The target is a plasmid stabilization protein from an unclassified Clostridium, and the site is a mostly helical surface that poses a mixed chemical problem. Lysines and glutamates lie close to tyrosines, a phenylalanine and small aliphatic patches. A binder has to match opposite charges at the right places and still bury enough greasy surface between them. The binder here is an antibody Fv, with residues numbered sequentially along each chain. Everything below, structures and outcomes alike, is a prediction model's reading of the interface, and nothing was measured at the bench.

Target sequence: MAKNKYTIKYTETFVNQFNNILKYFIYKLQNKIAAENLYEEVIKEIEKRSEYPESFEKYNSKKKRKNTYYRIYVKNYTIFYTIKDNAMEVRRILSSRRNFDKLI

Starting binder, heavy and light chains: VH: QVQLKQSGPGLVQPSQSLSITCTVSGFSLTSYDVHWVRQSPGKGLEWLGVIDSDDLTLYNTPFTSRLSINKDNSKSQVFFKMNSLQSNDTAIYYCARQGLLPPGGLDYWGQGTLVTVSA VL: DILLTQSPVILSVSPGERVSFSCRASQSVGKRLHWYQQRTNGSPRLLIKYATELADGIPSRFSGSGSGTDFTLSINSVESEDIADYYCQQASLTLVTFGAGTKLELK

A model of the two together, with the target as the first chain:
Amino acid sequence: MAKNKYTIKYTETFVNQFNNILKYFIYKLQNKIAAENLYEEVIKEIEKRSEYPESFEKYNSKKKRKNTYYRIYVKNYTIFYTIKDNAMEVRRILSSRRNFDKLI
Amino acid sequence: QVQLKQSGPGLVQPSQSLSITCTVSGFSLTSYDVHWVRQSPGKGLEWLGVIDSDDLTLYNTPFTSRLSINKDNSKSQVFFKMNSLQSNDTAIYYCARQGLLPPGGLDYWGQGTLVTVSA
Amino acid sequence: DILLTQSPVILSVSPGERVSFSCRASQSVGKRLHWYQQRTNGSPRLLIKYATELADGIPSRFSGSGSGTDFTLSINSVESEDIADYYCQQASLTLVTFGAGTKLELK
Repeated sequence: MAKNKYTIKYTETFVNQFNNILKYFIYKLQNKIAAENLYEEVIKEIEKRSEYPESFEKYNSKKKRKNTYYRIYVKNYTIFYTIKDNAMEVRRILSSRRNFDKLI
Repeated sequence: QVQLKQSGPGLVQPSQSLSITCTVSGFSLTSYDVHWVRQSPGKGLEWLGVIDSDDLTLYNTPFTSRLSINKDNSKSQVFFKMNSLQSNDTAIYYCARQGLLPPGGLDYWGQGTLVTVSA
Repeated sequence: DILLTQSPVILSVSPGERVSFSCRASQSVGKRLHWYQQRTNGSPRLLIKYATELADGIPSRFSGSGSGTDFTLSINSVESEDIADYYCQQASLTLVTFGAGTKLELK
């Protein structure tokens, strides 16, 4: 049996955060090329991770958490996801300069 | 239950304006983008523009000077207006919803509004 | 601007045959390529999103493949209800373009 990809699910929070980042590049920075490149790299890395989502180092939060969080690094952003029932749930995308414990 | 219902005039005189209202149900205009696409025998499917969940618009370059897209979130209505119509603007005009993850497919379409610009 | 070239213009097949539709982009679009079906007097219907993902409610006889510039839509066993025009569509974040379409007809 070939390896099964995990189903990728996006939370509304992730979608809103990602859209806000892309709109900032398009409208405020007037840089459509940078927005396109970021979009492609984020989607590519999420799809790549979906093949082996459990093989990466867990995010060790100082706060007690109900679910284990994993990270993907893309440019200046960190994407957070969890795994449940053969699904990779992509939950946040945040600037890597931010305090993640307060934001996730 | 997602639905997009279109209204507006079917016959337009040359140089006049076209107005179409797209009334949506089953989703919120504060969460989804709405696109406008027309279809004609000569040019096929042609993207006109989009209004996003934050009321920001993008128009396809040939239409920027004569196209205006607005919406009223509380009435679940998107308003399409195009000025200075000529005979080559005769087409079926559609509103369509984009899926949440951009740039998504257009997953639900209105029924279309046939617009004929008289010679 | 990105040009999408669909071929052939018309496909004529018998029921139960496998059919493939081609879409070629003038430059890479990654996987941002969607496929639509349009029956006579109907609105376009999303079939395949992101080159390979089946849209909700679409029968499993439809599939999509490809990335970059070369994309294929396939029906593994054509049914009479599949008689329609088929369009590919690329989307950048700021521009959407469509192919000219391929007409599917039964012999």

In the starting model, heavy D52, S53 and D54 gathered around target K23, while heavy L56 and L58 lay against target Y27. Heavy L101 packed on target Y10 and F18, and heavy P102 and P103 sat by N19 and Y39. Light R32 paired with target E36 and E40, and light L93 filled a pocket lined by L22, I26, A35, E36 and Y39. This was the first baseline.

The first design carried heavy L101N. In terms of binding the target, it presumably made the binder far inferior to the baseline, which stayed in place. L101, in CDR-H3, had packed on target Y10 and F18; the model gave N101 no reliable placement. A polar amide is probably a poor replacement for leucine against two aromatic rings.

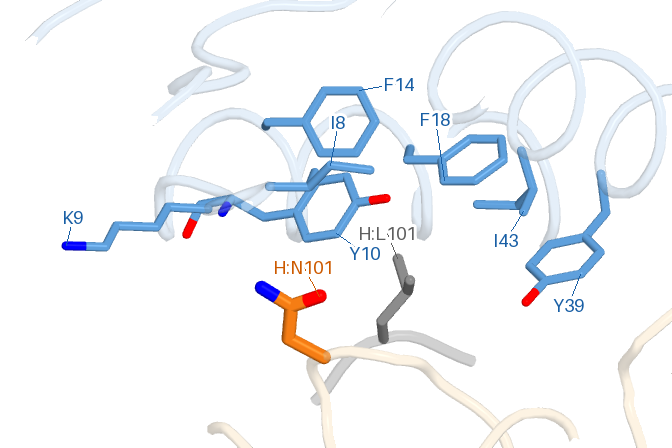
Heavy L101N laid onto the earlier design's pose, with the old side chain gray, the new one orange and target residues including Y10, F18 and Y39 blue. The close-ups each come from a single predicted structure, whose polar contacts are dashed; only those that persist from model to model count as bonds in the text.

The next design combined heavy D52E with light V29H and R32V. Against the target, the prediction was unfavorable, and none was kept. D52 had packed on and salt-bridged target K23, R32 had paired with E36 and E40, and V29 had only grazed E40. The new interface was not resolved with confidence. Losing R32's positive charge opposite two acids may have hurt, but the three mutations cannot be separated.

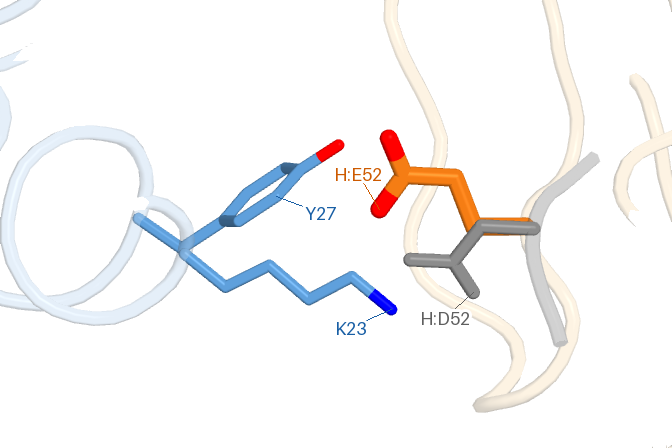
Heavy D52E near target K23 and Y27.

Heavy P103Y and light K31R came together. Seemingly, this variant's affinity for the target was lower than the baseline's, so the baseline stood. P103 had packed on target Y39, and K31 had made slight contact with E47. Neither new side chain could be placed reliably. K31R preserves charge, whereas tyrosine is much bulkier than proline, so crowding at 103 is possible, though untested alone.

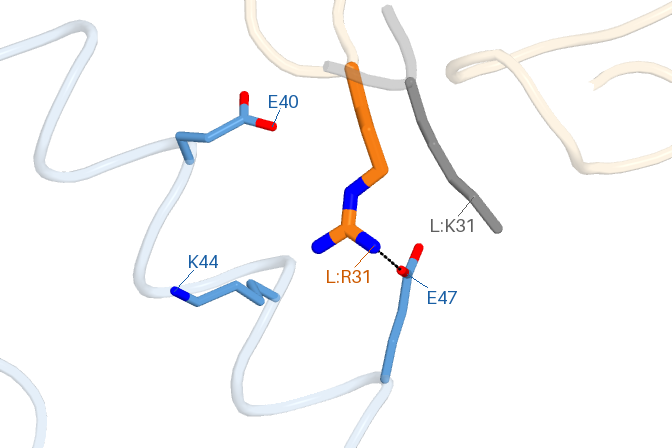
Light K31R near target E40, K44 and E47.

Heavy L58F, heavy P103Q and light R32V followed as a set. Predicted affinity class: badly compromised, with nothing carried forward. L58 had packed on target Y27, P103 on Y39, and R32 had bridged E36 and E40. Again the model offered no trustworthy interface. R32V once more removed a charge facing two glutamates, a plausible part of the loss, but the other two mutations may share it.

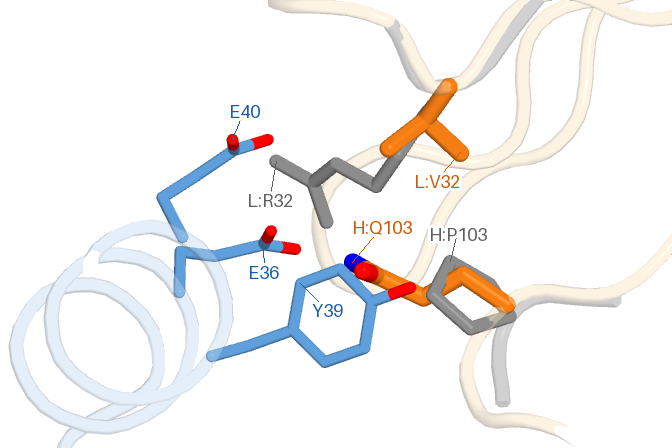
Light R32V and heavy P103Q laid onto the earlier design's pose, near target E36, Y39 and E40.

Light L93P was tried alone. All told, the variant was predicted to bind the target more weakly, and the baseline was unchanged. L93, in CDR-L3, had packed on target L22, I26, A35, E36 and Y39 while its backbone hydrogen-bonded to E36. P93 had no dependable pose. Proline's constrained backbone probably suits this position badly.

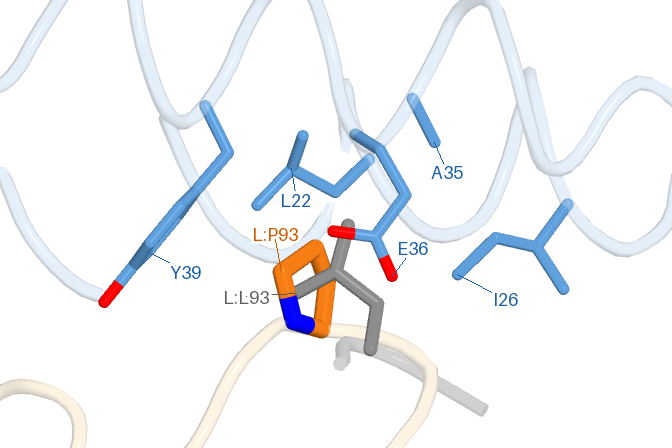
Light L93P near target L22, I26, A35, E36 and Y39.

Heavy D52G and L100R were paired next. The variant's predicted affinity for the target increased, and both mutations entered the baseline. G52 gave up D52's packing and salt bridge with target K23, though D54 kept its own bridge and now packed there too. L100 had only brushed V15 and N16's neighbor N19; R100 formed a salt bridge with E12 and a hydrogen bond to N16. Light S92 lost its hydrogen bond to E36. The new charge pair at E12 probably outweighed the losses, though the two mutations were not tested apart.

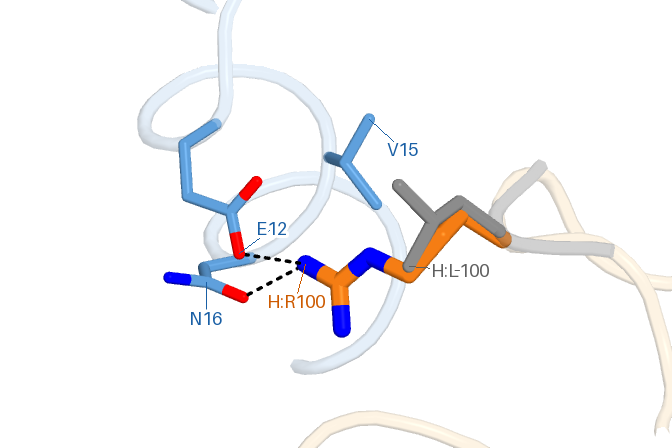
Heavy L100R near target E12, V15 and N16.

Heavy D54E and L56W were then made on that design. In terms of binding the target, they presumably left the binder on par with the baseline, which was retained. E54 kept the salt bridge with target K23 but lost D54's packing. W56 still packed on Y27 and added K23. The lost and gained packing may simply have offset each other.

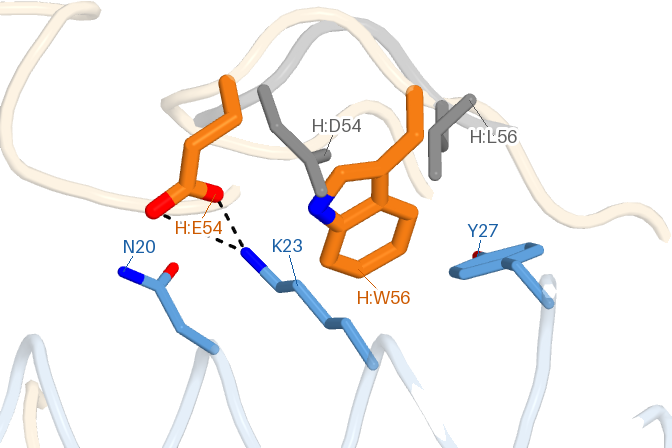
Heavy L56W and D54E near target N20, K23 and Y27.

Heavy G52D, L58Q and P103V came next, the first restoring the starting residue. Against the target, the prediction was favorable, and all three were carried forward. D52 regained its packing and salt bridge with target K23, and S53 regained a hydrogen bond to it. Q58 still packed on Y27 and V103 on Y39, while P102 picked up F18 and L22. D54's packing on K23, L101's on F18 and light R32's bridge to E36 were lost. Restoring the negative charge beside K23 probably helped, but the credit cannot be divided.

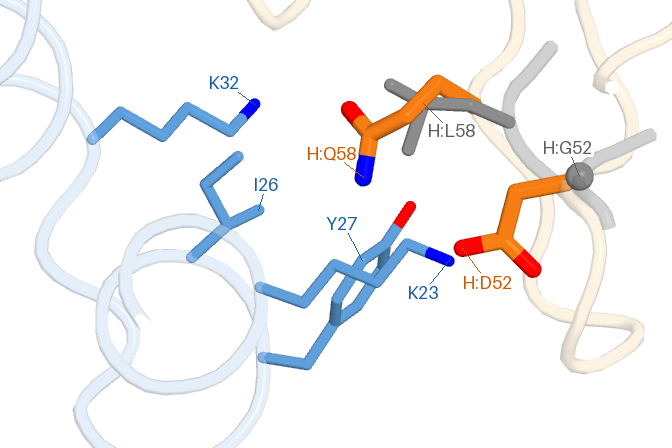
Heavy L58Q and G52D near target K23, I26, Y27 and K32.

Heavy L56V joined light S92Y and L93M. Seemingly, this variant's affinity for the target was much lower than the baseline's, and none was adopted. L56 had packed on target Y27, S92 had hydrogen-bonded to E36, and L93 had packed on L22, I26, A35 and E36 with a backbone hydrogen bond to E36. None of the replacements was confidently placed. Tyrosine is far larger than serine and could crowd the site, but no single culprit can be named.

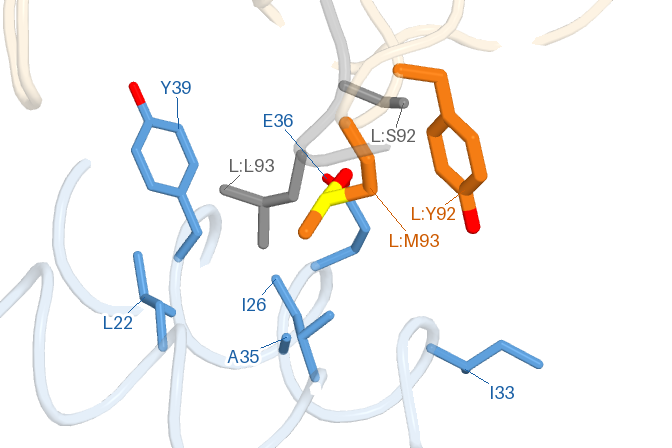
Light L93M and S92Y near target L22, I26, I33, A35, E36 and Y39.

Light K31N and L93Y were tested together. Predicted affinity class: severely compromised, so the baseline held. Y93 kept the backbone hydrogen bond to target E36 and packing on L22 and I26, but lost the packing on A35 and E36. N31 made only glancing contacts with Y39, I43 and E47. S92 gained packing on E36, while heavy Q58 came off Y27. The larger aromatic side chain probably fits this pocket less well than leucine.

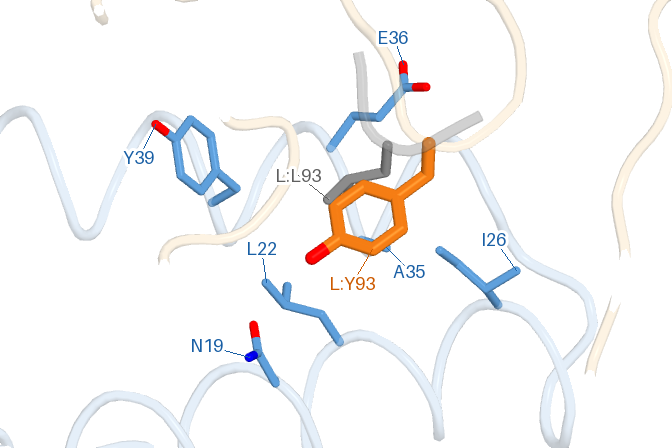
Light L93Y near target N19, L22, I26, A35, E36 and Y39.

Heavy S31R and light R32K were paired. All told, the variant was predicted to bind the target more strongly, and both became part of the baseline. S31 had no lasting contact; R31 packed on and salt-bridged target E12. R32 had been bridging only E40, whereas K32 bridged E36 and E40 and still packed on Y39. More opposite-charge pairing is the likely reason, with the two contributions unresolved.

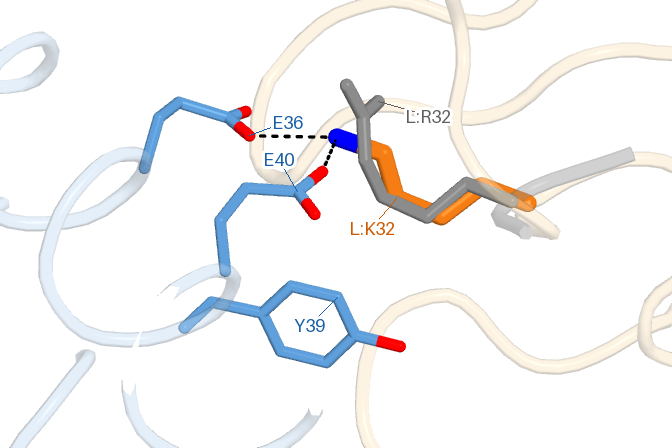
Light R32K near target E36, Y39 and E40.

Heavy L101V and light Y50G followed. The variant's predicted affinity for the target decreased sharply, and neither was kept. L101 had been packing on target Y10 and V15; V101 only skimmed Y10. Y50's faint contact with Y39 vanished. Heavy R100 also lost its packing on V15 and backbone hydrogen bond to N19, and P102 its packing on N19, despite a new backbone hydrogen bond from P102 to Y39 and packing of light L93 there. Valine is probably too short at 101, though Y50G may have contributed.

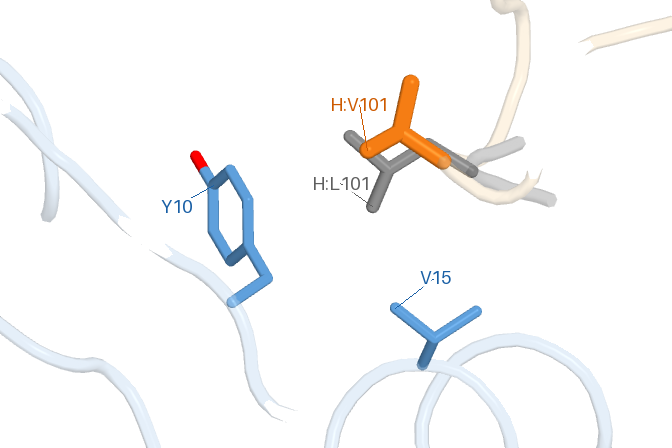
Heavy L101V near target Y10 and V15.

Heavy L101W took the same position in the other direction, alone. In terms of binding the target, it presumably made the binder inferior to the baseline, which remained. W101 packed on target Y10, F14, V15, F18 and I43 and hydrogen-bonded to Y39, far more than L101 managed. The contacts do not explain the loss; the cost of fitting so large a side chain is one possibility.

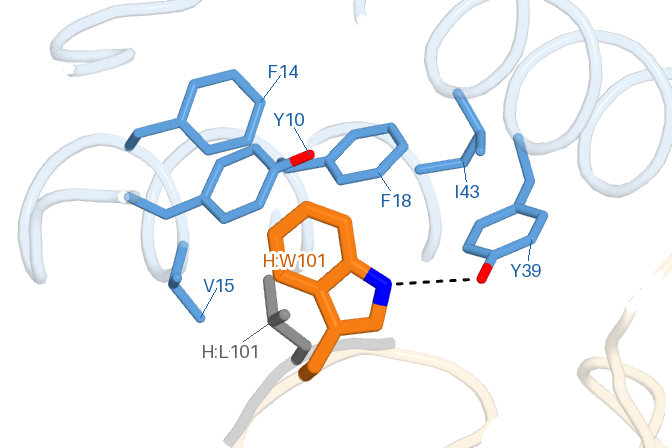
Heavy L101W near target Y10, F14, V15, F18, Y39 and I43.

Heavy R100T and P102G were combined. Against the target, the prediction was strongly unfavorable, and both were dropped. R100 had bridged target E12, packed on V15 and hydrogen-bonded to N16; T100 kept only the backbone hydrogen bond to N19. P102 had packed on F18, N19, L22 and Y39, and G102 merely grazed N19. Loss of both charge and bulk probably explains the drop, without saying which mattered more.

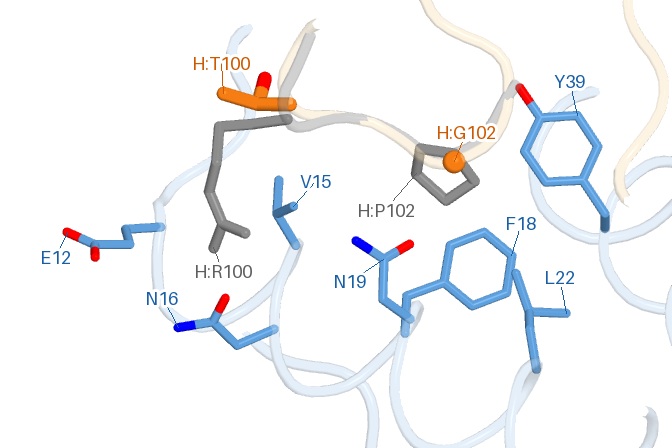
Heavy R100T and P102G near target E12, V15, N16, F18, N19, L22 and Y39.

Light T94N was tried alone. Seemingly, its affinity for the target was lower than the baseline's, so T94 stayed. T94 had packed on target I26 and K32; N94 kept only K32. Asparagine's polar amide is probably less at home against isoleucine than threonine's methyl group.

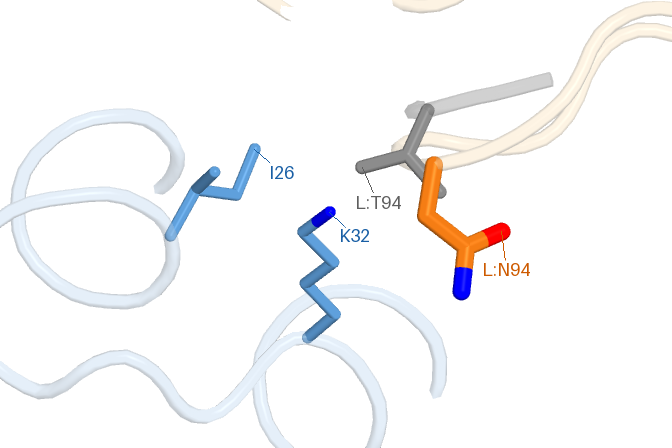
Light T94N near target I26 and K32.

Heavy L56Y was also a single mutation. Predicted affinity class: improved, and Y56 joined the baseline. L56 had packed on target Y27; Y56 kept that packing and added a hydrogen bond to K28. An aromatic ring with a polar hydroxyl probably suits this mixed patch better than a purely aliphatic side chain.

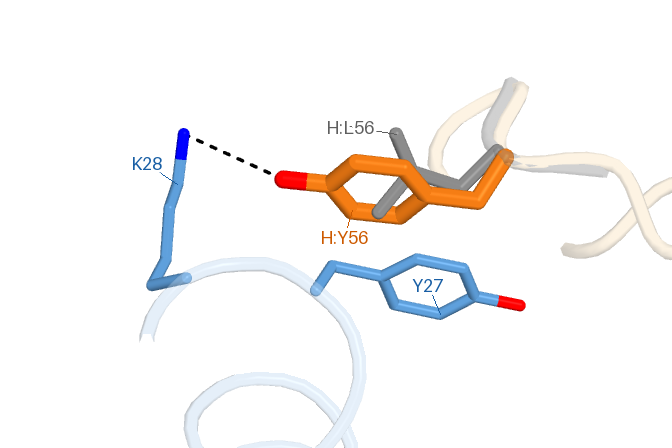
Heavy L56Y near target Y27 and K28.

Light K32N and L93H came as a pair. All told, the variant was predicted to bind the target much more weakly, and the baseline was kept. K32 had bridged target E36 and E40, and L93 had packed on L22, I26, A35 and E36. The model could not place either replacement reliably. Giving up a positive charge and a greasy side chain together probably hurt, in unknown proportions.

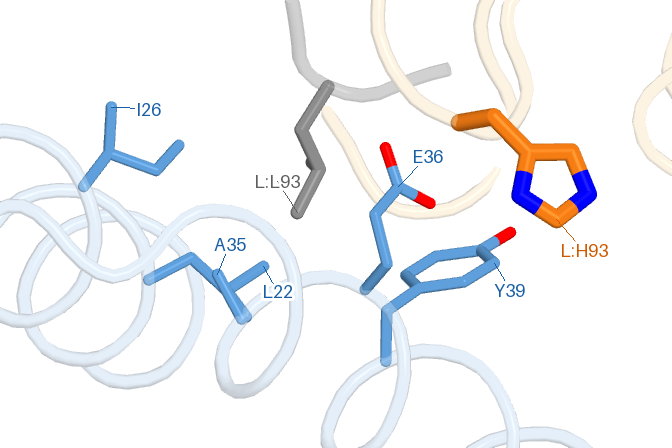
Light L93H laid onto the earlier design's pose, near target L22, I26, A35, E36 and Y39.

Heavy D33N and light G30S were made together. The variant's predicted affinity for the target was maintained, and the baseline was not replaced. Heavy 33 had no steady target contact before or after. S30 gained a hydrogen bond to target E40, where G30 had only come near. That edge was already served by K32, so one more polar contact may add little.

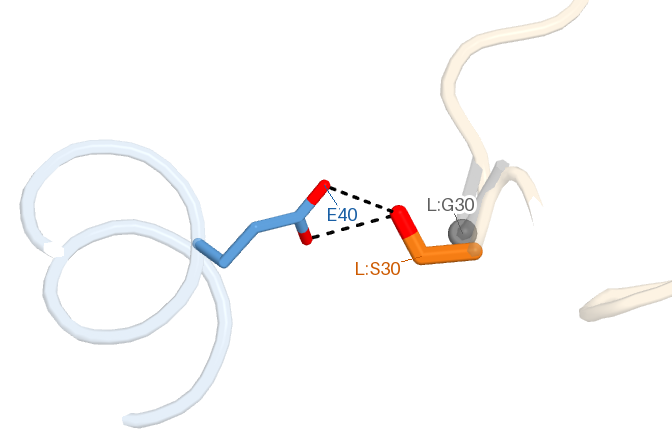
Light G30S near target E40.

The best design was therefore the one that gained heavy L56Y. Relative to the start it carried heavy S31R, L56Y, L58Q, L100R and P103V and light R32K, and it was predicted to bind far more strongly than the starting binder.

Best design, heavy and light chains: VH: QVQLKQSGPGLVQPSQSLSITCTVSGFSLTRYDVHWVRQSPGKGLEWLGVIDSDDYTQYNTPFTSRLSINKDNSKSQVFFKMNSLQSNDTAIYYCARQGRLPVGGLDYWGQGTLVTVSA VL: DILLTQSPVILSVSPGERVSFSCRASQSVGKKLHWYQQRTNGSPRLLIKYATELADGIPSRFSGSGSGTDFTLSINSVESEDIADYYCQQASLTLVTFGAGTKLELK

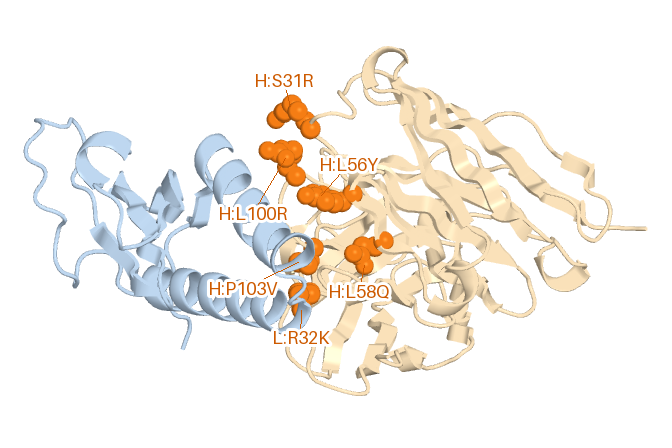
The whole final complex, with the target pale blue, the binder pale orange and the side chains that differ from the start shown as orange spheres.

What the predictions favor is charge at the edges and well-fitted, mostly nonpolar side chains between. Target E12 and N16 appear to want arginine, supplied by heavy R31 and R100, although each arrived alongside another mutation. Target K23 is met by acids at heavy 52 and 54; glutamate at 54 looked tolerable in a paired test. Target E36 and E40 favor a positive side chain at light 32, and the neutral replacements V and N appeared only in losing combinations.

Heavy 101 is the most demanding position: leucine was favored over asparagine and tryptophan in single tests, and valine also lost, alongside another mutation. Light 93 likewise favors leucine; proline failed alone, and methionine, tyrosine and histidine failed in company. Light 94 favors threonine over asparagine. Heavy 56 favors tyrosine, which can lie on target Y27 and reach K28. Heavy 102 seems to need proline's bulk rather than glycine, and heavy 103 accepts valine against Y39, with glutamine and tyrosine seen only in losing sets.

The things to avoid, then, are stripping charge from the positions facing E12, K23, E36 and E40, and resizing the leucines at heavy 101 and light 93. Counting contacts is not enough either: tryptophan at heavy 101 touched more of the target and was still predicted to bind more weakly.